A nanobody against Cas2 from Anaerovibrio slackiae

The starting design is a 115-residue nanobody that sits against a largely helical patch of the CRISPR-associated endoribonuclease Cas2 from Anaerovibrio slackiae. Every structure and binding outcome here comes from computation rather than experiment.

The target sequence, possibly one domain of the protein, is: MKYLICYDVSSDKCRRRIAKYLESFAYRMQYSVFMAQCTSEQIEKVKNKLFCLGNGQADIILTIVPLCQSCEAKMWQFGKPMEVAPICVIA

The starting nanobody is: QVQLQESGGGLVQAGGSLRLSCAVSGIAASDYAGYWYRQAPGKQRELVAIIRLNGSTRYADSAKGRFTISRDNTKNTVYLQMDNLKPEDTAVYYCNAYYDLDDYWGQGTQVTVSS

Folding the sequences together gives this model.
């Protein structure tokens, strides 16, 4: 399943660490917005890693939105994203 | 311990090609995302290319269409094939492996493109 992953935090160091982690497996759509293709087991691992990276940051907000294919097709987007995530093919 | 060793840099004329290699030890080939960065004199280190855990790639705009990142899991080696080189590609190129929330860096290899 695809997931939108968004974060907001004031610390530049924390923000860079989160971005580096997400870049290793996900597609960066905006500076703090990523799209990832994950199984249910994989997304639970991602949540745990993001929590660890944000530890000690009182102002951090982490949001993960599961995105089914039909909902993804309805997504409205204006402008050019940094990356375009591959379209998932249903077998 | 994780170690990265770059090779393949050197002097090349504009329009030429080079292939950089980054031999990785201490982490399995399937466990890290591979990166190439470069730093020209007086400039900040910039991303060139990423090869992700799932094998997908991303390129900086300056590299698209000319550079190809790849990996050989058998040799645990990450490559950067650089074609149609330009003088502005002159920089120290760094290999980076991202594994388990940590960055591992090579020493860098100099690429110099003469006109």

Numbering is sequential along each chain and follows no antibody scheme. The binder surrounds target Lys20 with Tyr35 from CDR1, Tyr37 from the framework, and Asn96, Tyr98 and Asp103 from CDR3. Its CDR2 loop meets the target from Glu23 to Tyr27 and reaches target Glu83, while Asp100 and Leu101 of CDR3 lie against the target helix bearing Lys49. Each round alters the working design, meaning the best one so far.

The first round makes Tyr35Ile + Tyr98Met. Both binder tyrosines rest against target Lys20, and Tyr98 also touches target Tyr21 and Ser24. Binding by the variant is predicted to trail far behind that of the starting design. No reliable pose emerges. Aliphatic side chains may be poor replacements for flat rings along the lysine, though the two effects cannot be separated.

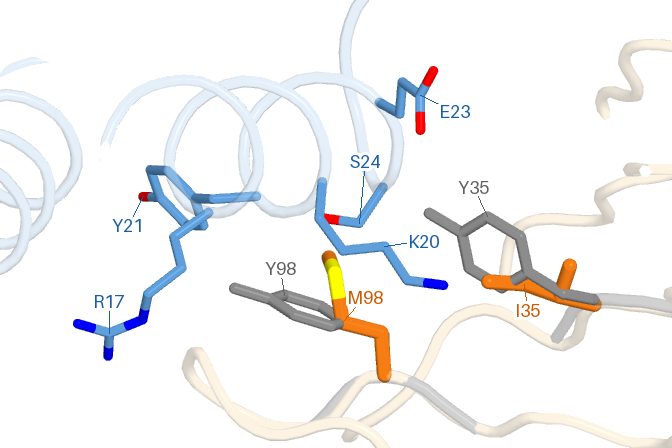
Tyr35Ile + Tyr98Met laid onto the earlier pose near target Lys20, Tyr21 and Ser24, with old side chains gray, new ones orange and target residues blue. Here and below, any dashes link polar atoms that lie close in one sampled model; the text follows the consensus of the predictions, so the two can differ.

Round two tries Tyr35Asn alone, exchanging the ring beside target Lys20 for a short amide. The computed verdict is a large loss, and the binder cannot be placed with confidence. Asparagine is probably too small and polar to cover the hydrocarbon stem of the lysine.

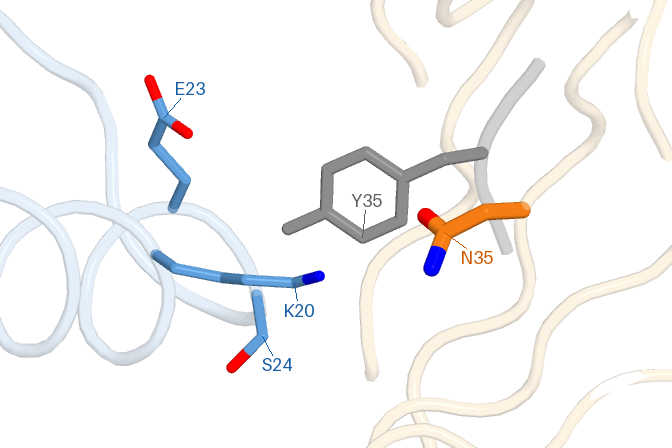
Tyr35Asn beside target Lys20, Glu23 and Ser24.

Round three combines Tyr35Arg + Arg52Met. Tyr35 flanks target Lys20, while Arg52 hydrogen-bonds to the target backbone at Glu23 and Ala26, lies along Ser24 to Tyr27, and forms a salt bridge with Glu83. The change is predicted to hurt binding. The pose is uncertain, but arginine would bring positive charge near a lysine, and methionine cannot supply the polar contacts of Arg52.

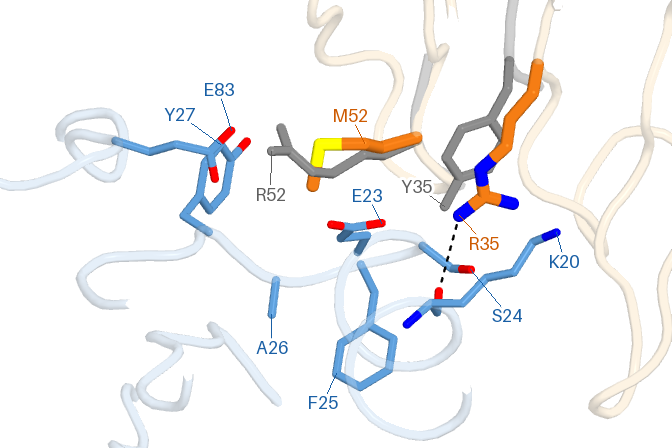
Tyr35Arg + Arg52Met with target Lys20, Glu23 to Tyr27, and Glu83.

Round four introduces Arg58Lys + Leu101His. Arg58 pairs with target Glu23 and touches Glu83, and Leu101 nestles among target Tyr21, Lys49 and Leu53. The expected consequence for complex formation is a large loss, with no dependable pose. Polar histidine in a greasy site is the more drastic exchange, although this round isolates neither substitution.

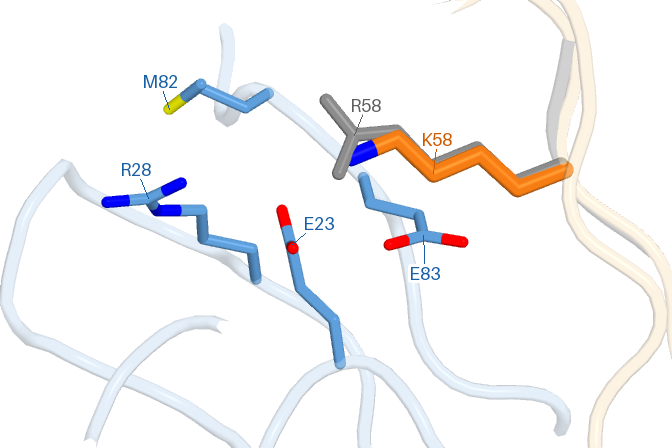
Arg58Lys among target Glu23, Arg28, Met82 and Glu83.

Round five makes Ala28Ser + Arg52Lys. Ala28 in CDR1 has no lasting target contact, whereas Arg52 links the target backbone at Glu23 and Ala26 with Glu83. Predicted binding surpasses that of the starting design, and both substitutions enter the working design. Ser28 likewise has no steady partner. Lys52 keeps the backbone hydrogen bonds and the salt bridge, losing only the packing against target Ala26. Its compact ammonium group may fit better among these oxygens, but the contacts do not clearly explain the gain, and Ser28 may contribute.

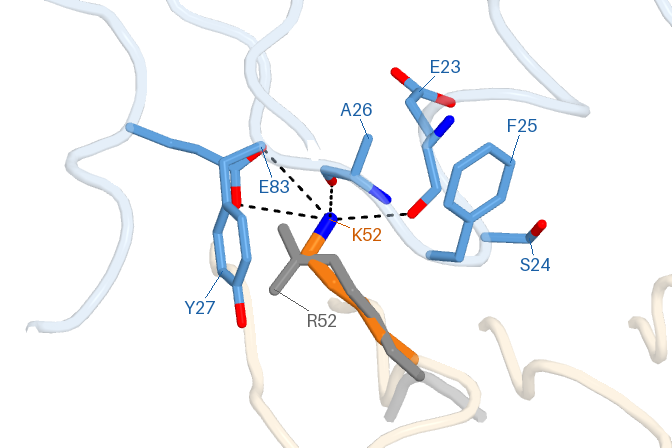
Arg52Lys with target Glu23 to Tyr27 and Glu83.

Round six tests Ala33Pro + Leu101Phe. Ala33 touches target Ser24, and Leu101 sits against target Tyr21, Lys49 and Leu53. The modelled verdict is a heavy loss, without a credible pose. Proline could distort CDR1, or the rigid phenyl ring could crowd a space that accommodates leucine.

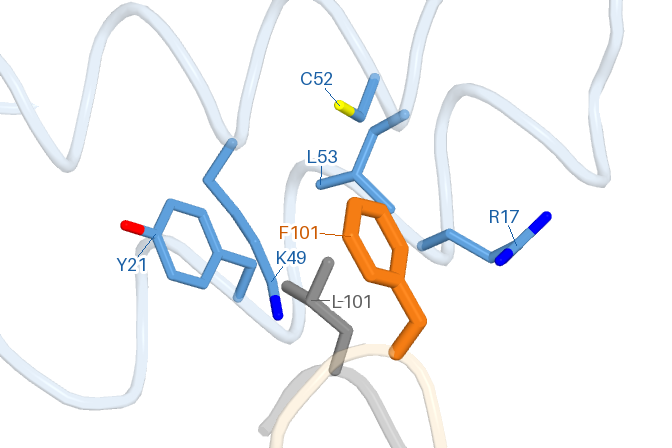
Leu101Phe near target Tyr21, Lys49, Cys52 and Leu53.

In round seven, Asp103Leu replaces the carboxylate that forms a salt bridge with target Lys20. The change is predicted to hurt binding severely, and the complex has no well-defined arrangement. Leucine branches much as aspartate does but carries no charge, which points to the missing ion pair as the cause.

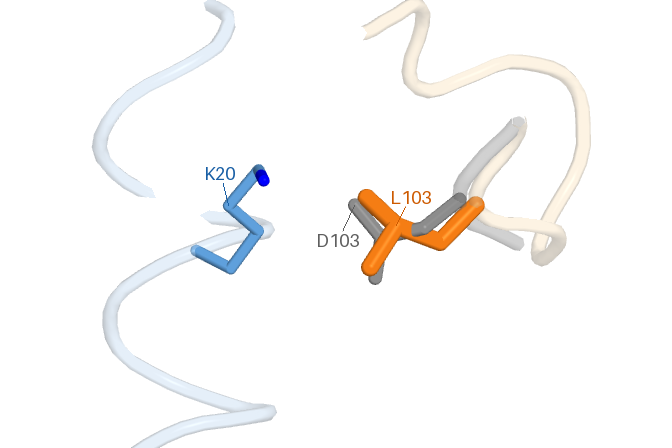
Asp103Leu laid onto the earlier pose beside target Lys20.

Round eight makes Tyr98His, altering the ring that spans target Lys20, Tyr21 and Ser24. The computed consequence for complex formation is a loss. His98 retains only the contact with target Tyr21, while binder Asp103 now also presses against Lys20. The smaller, more polar ring apparently covers too little of the helix.

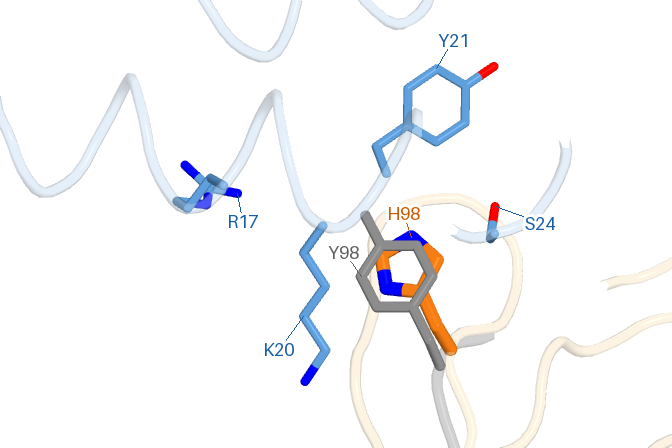
Tyr98His with target Arg17, Lys20, Tyr21 and Ser24.

Round nine pairs Lys52Leu + Ser56Asp. Lys52 engages the target backbone and Glu83, and Ser56 touches and hydrogen-bonds to target Tyr27. Binding is expected to fall far short of that of the working design. No pose is trustworthy. A leucine side chain offers neither charge nor hydrogen bonds, and aspartate may be unwelcome near the target's glutamates.

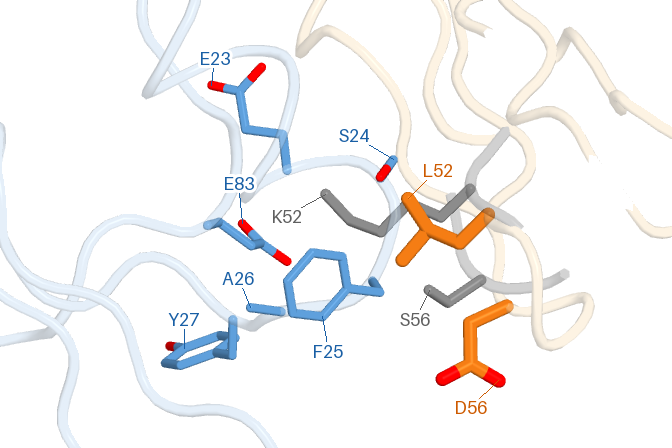
Lys52Leu + Ser56Asp beside target Glu23 to Tyr27 and Glu83.

Round ten brings Tyr35Glu + Ile50Thr + Lys52Phe. In the working design Tyr35 lies against target Lys20 and hydrogen-bonds to its backbone, Ile50 touches target Glu23, and Lys52 holds the target backbone and Glu83. The predicted verdict is a large loss, with the placement unresolved. Losing nonpolar cover and a cation together probably outweighs any attraction between the new glutamate and target Lys20.

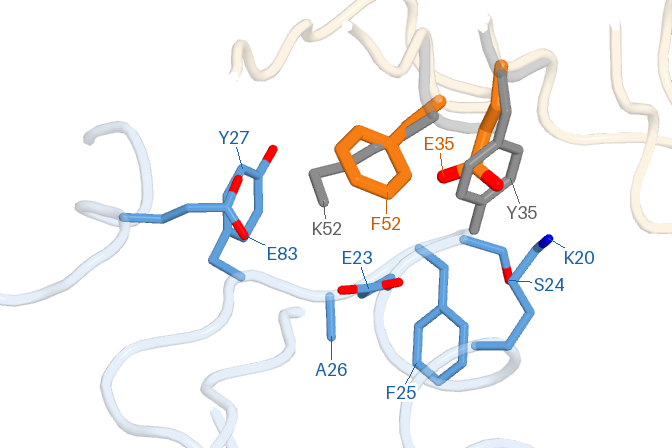
Tyr35Glu + Lys52Phe laid onto the earlier pose near target Lys20, Glu23 to Tyr27, and Glu83.

Round eleven alters CDR2 with Leu53Ile + Thr57Pro + Arg58Lys. Leu53 touches target Ser24 and bonds to it backbone to backbone, and Thr57 has no steady partner. Arg58 pairs with target Glu23 and touches Glu83, but lies near the like charge of target Arg28. The change is predicted to help binding, and all three substitutions are carried forward.

Ile53 preserves the contacts of leucine, Pro57 stays out of the interface, and binder Tyr35 loses its backbone hydrogen bond to target Lys20. Lys58 forms salt bridges with both target Glu23 and Glu83, and the close approach to Arg28 disappears. Better charge pairing is a plausible reason, though the other two substitutions may help shape the loop. Since Arg58Lys is accepted here, suspicion for round four falls more heavily on Leu101His.

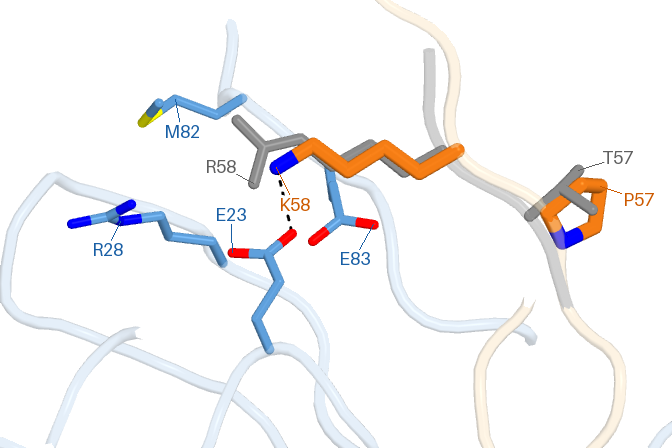
Thr57Pro + Arg58Lys with target Glu23, Arg28, Met82 and Glu83.

Round twelve applies Tyr35Asn to the new working design, where the tyrosine still leans on target Lys20. The modelled consequence for complex formation is a loss. The binder adopts a different pose, in which Asn35 only grazes target Cys52. This suggests that the ring helps hold the original orientation.

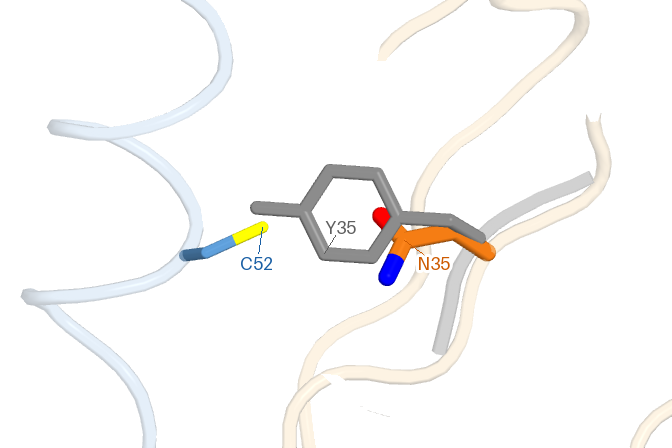
Tyr35Asn near target Cys52, with the earlier binder laid onto the variant's pose.

Round thirteen makes Asp103Ala, trimming the salt-bridge partner of target Lys20 to a methyl group. Predicted binding trails that of the working design. Ala103 makes no stable contact, and binder Asn96 loses its hydrogen bond to Lys20, although binder Lys52 gains a contact with target Phe25. The aspartate may therefore also position the target lysine for Asn96.

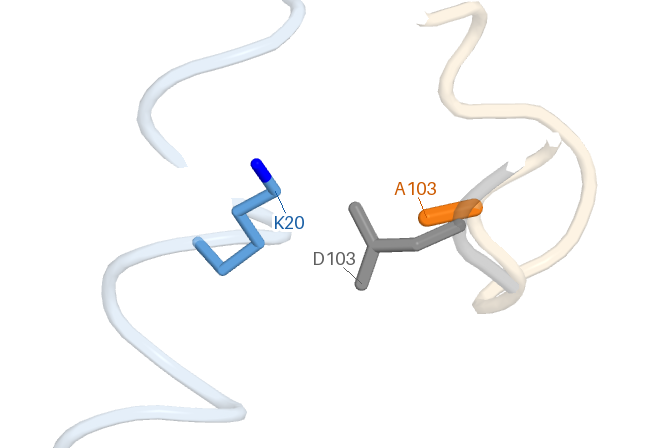
Asp103Ala beside target Lys20.

Round fourteen tries Asp103Thr, putting a neutral hydroxyl side chain in place of the same partner of target Lys20. The computed verdict is a loss. Thr103 scarcely reaches the lysine, and the hydrogen bond from binder Asn96 again disappears. Polarity alone seems unable to replace a well-placed charge.

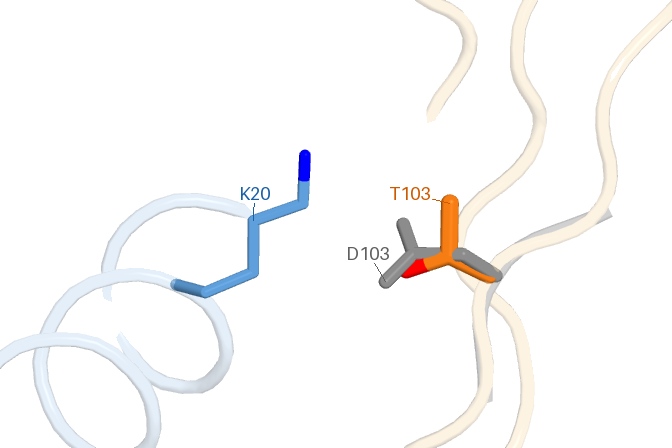
Asp103Thr beside target Lys20.

Round fifteen combines Lys52Gly + Asp100Gly + Asp103Glu. The original residues form salt bridges with target Glu83, Lys49 and Lys20, respectively, and Lys52 also bonds to the target backbone. The change is expected to hurt binding badly, and it yields no convincing pose. The glycines remove charges and probably loosen their loops, so the effect of the longer acid at 103 remains unknown.

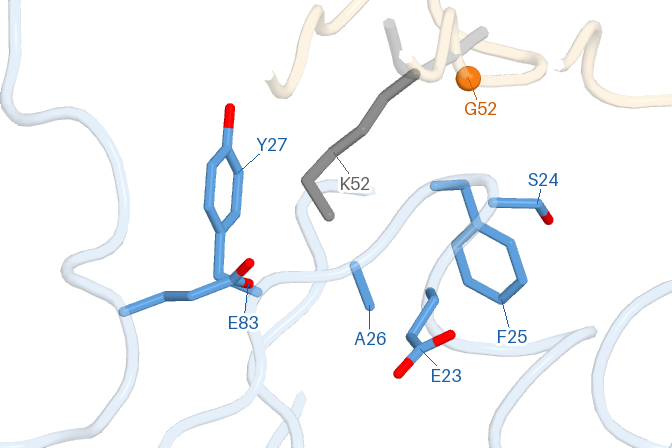
Lys52Gly with target Glu23 to Tyr27 and Glu83.

Round sixteen makes Tyr35Phe, removing only the hydroxyl from the ring against target Lys20. The predicted consequence for complex formation is a gain, and Phe35 joins the working design. It rests on the lysine just as tyrosine does, so the contacts alone give no explanation. Tyr35 has had no hydrogen bond to the target since round eleven, and phenylalanine may avoid the cost of burying an unpaired hydroxyl.

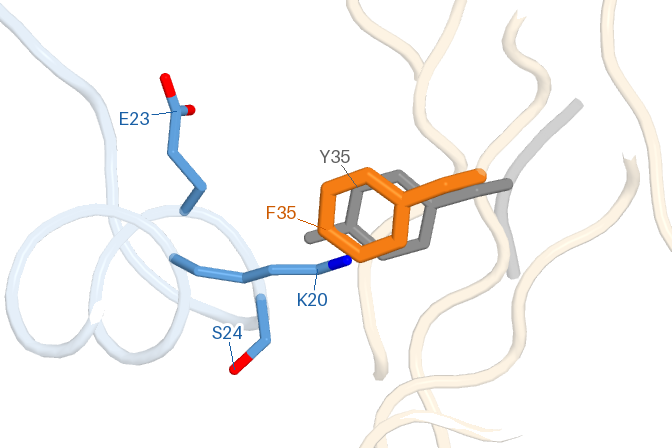
Tyr35Phe near target Lys20, Glu23 and Ser24.

Round seventeen tests Phe35Leu + Asn96His + Tyr98Trp. All three positions meet target Lys20, the rings by packing and Asn96 by a hydrogen bond, and Tyr98 extends to target Tyr21 and Ser24. Computed binding lags far behind that of the working design, and no clear pose is found. Reshaping so much of the enclosure around the lysine probably spoils its fit.

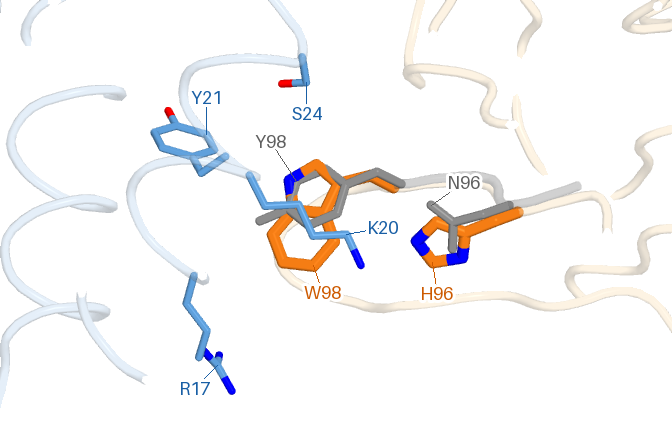
Asn96His + Tyr98Trp with target Arg17, Lys20, Tyr21 and Ser24.

Round eighteen introduces Ala33Tyr + Lys52Tyr + Tyr98Gly. Ala33 touches target Ser24, Lys52 now pairs with target Glu23 as well as Glu83 while keeping its backbone bonds, and Tyr98 covers target Lys20, Tyr21 and Ser24. The predicted verdict is a large loss, with no secure placement. Crowding at 33, lost charge at 52 and the missing ring at 98 could each contribute.

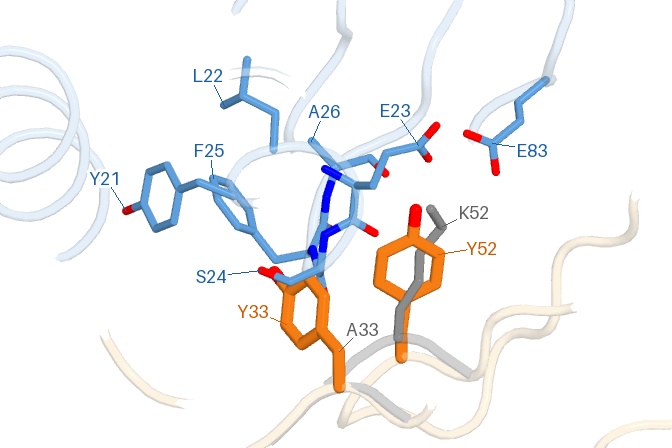
Ala33Tyr + Lys52Tyr laid onto the earlier pose near target Tyr21 to Ala26 and Glu83.

The best design overall carries Ala28Ser + Tyr35Phe + Arg52Lys + Leu53Ile + Thr57Pro + Arg58Lys. It is predicted to bind far better than the start, with moderate confidence in the modelled interface.

Its sequence is: QVQLQESGGGLVQAGGSLRLSCAVSGISASDYAGFWYRQAPGKQRELVAIIKINGSPKYADSAKGRFTISRDNTKNTVYLQMDNLKPEDTAVYYCNAYYDLDDYWGQGTQVTVSS

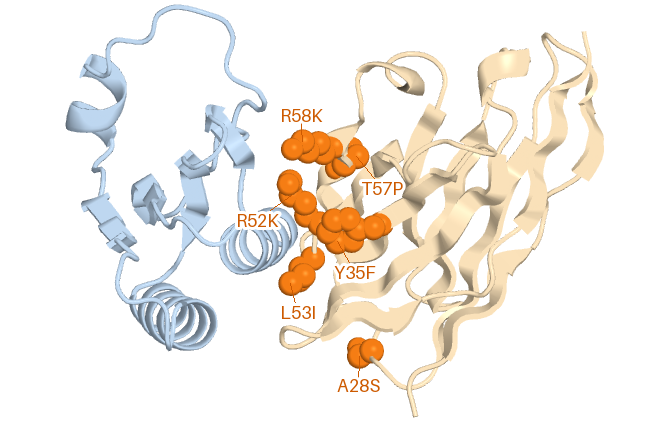
The whole final complex, with the target pale blue, the binder pale orange and side chains that differ from the start as orange spheres.

The predictions favor a binder that encloses target Lys20, with aromatic rings alongside it and polar partners for its charged tip. Phenylalanine serves best at binder position 35 and tyrosine at 98, while Tyr37 and Asn96 supply hydrogen bonds and Asp103 the negative charge. Single substitutions give the clearest support for positions 35, 98 and 103.

Facing target Glu23 and Glu83, the predictions favor positive charge at binder positions 52 and 58. The best design has lysine at both, although each arrives with other substitutions. It also keeps small Ala33 and the backbone of Ile53 against target Ser24, polar Asn54 and Ser56 at target Tyr27, Asp100 opposite target Lys49, and Leu101 against target Tyr21 and Leu53.

The changes to avoid, on these predictions, are a nonaromatic residue at 35, a smaller ring at 98 and a neutral residue at 103. Uncharged residues at 52, rings at 101, and proline or tyrosine at 33 also look unfavorable, though that evidence comes only from combined substitutions.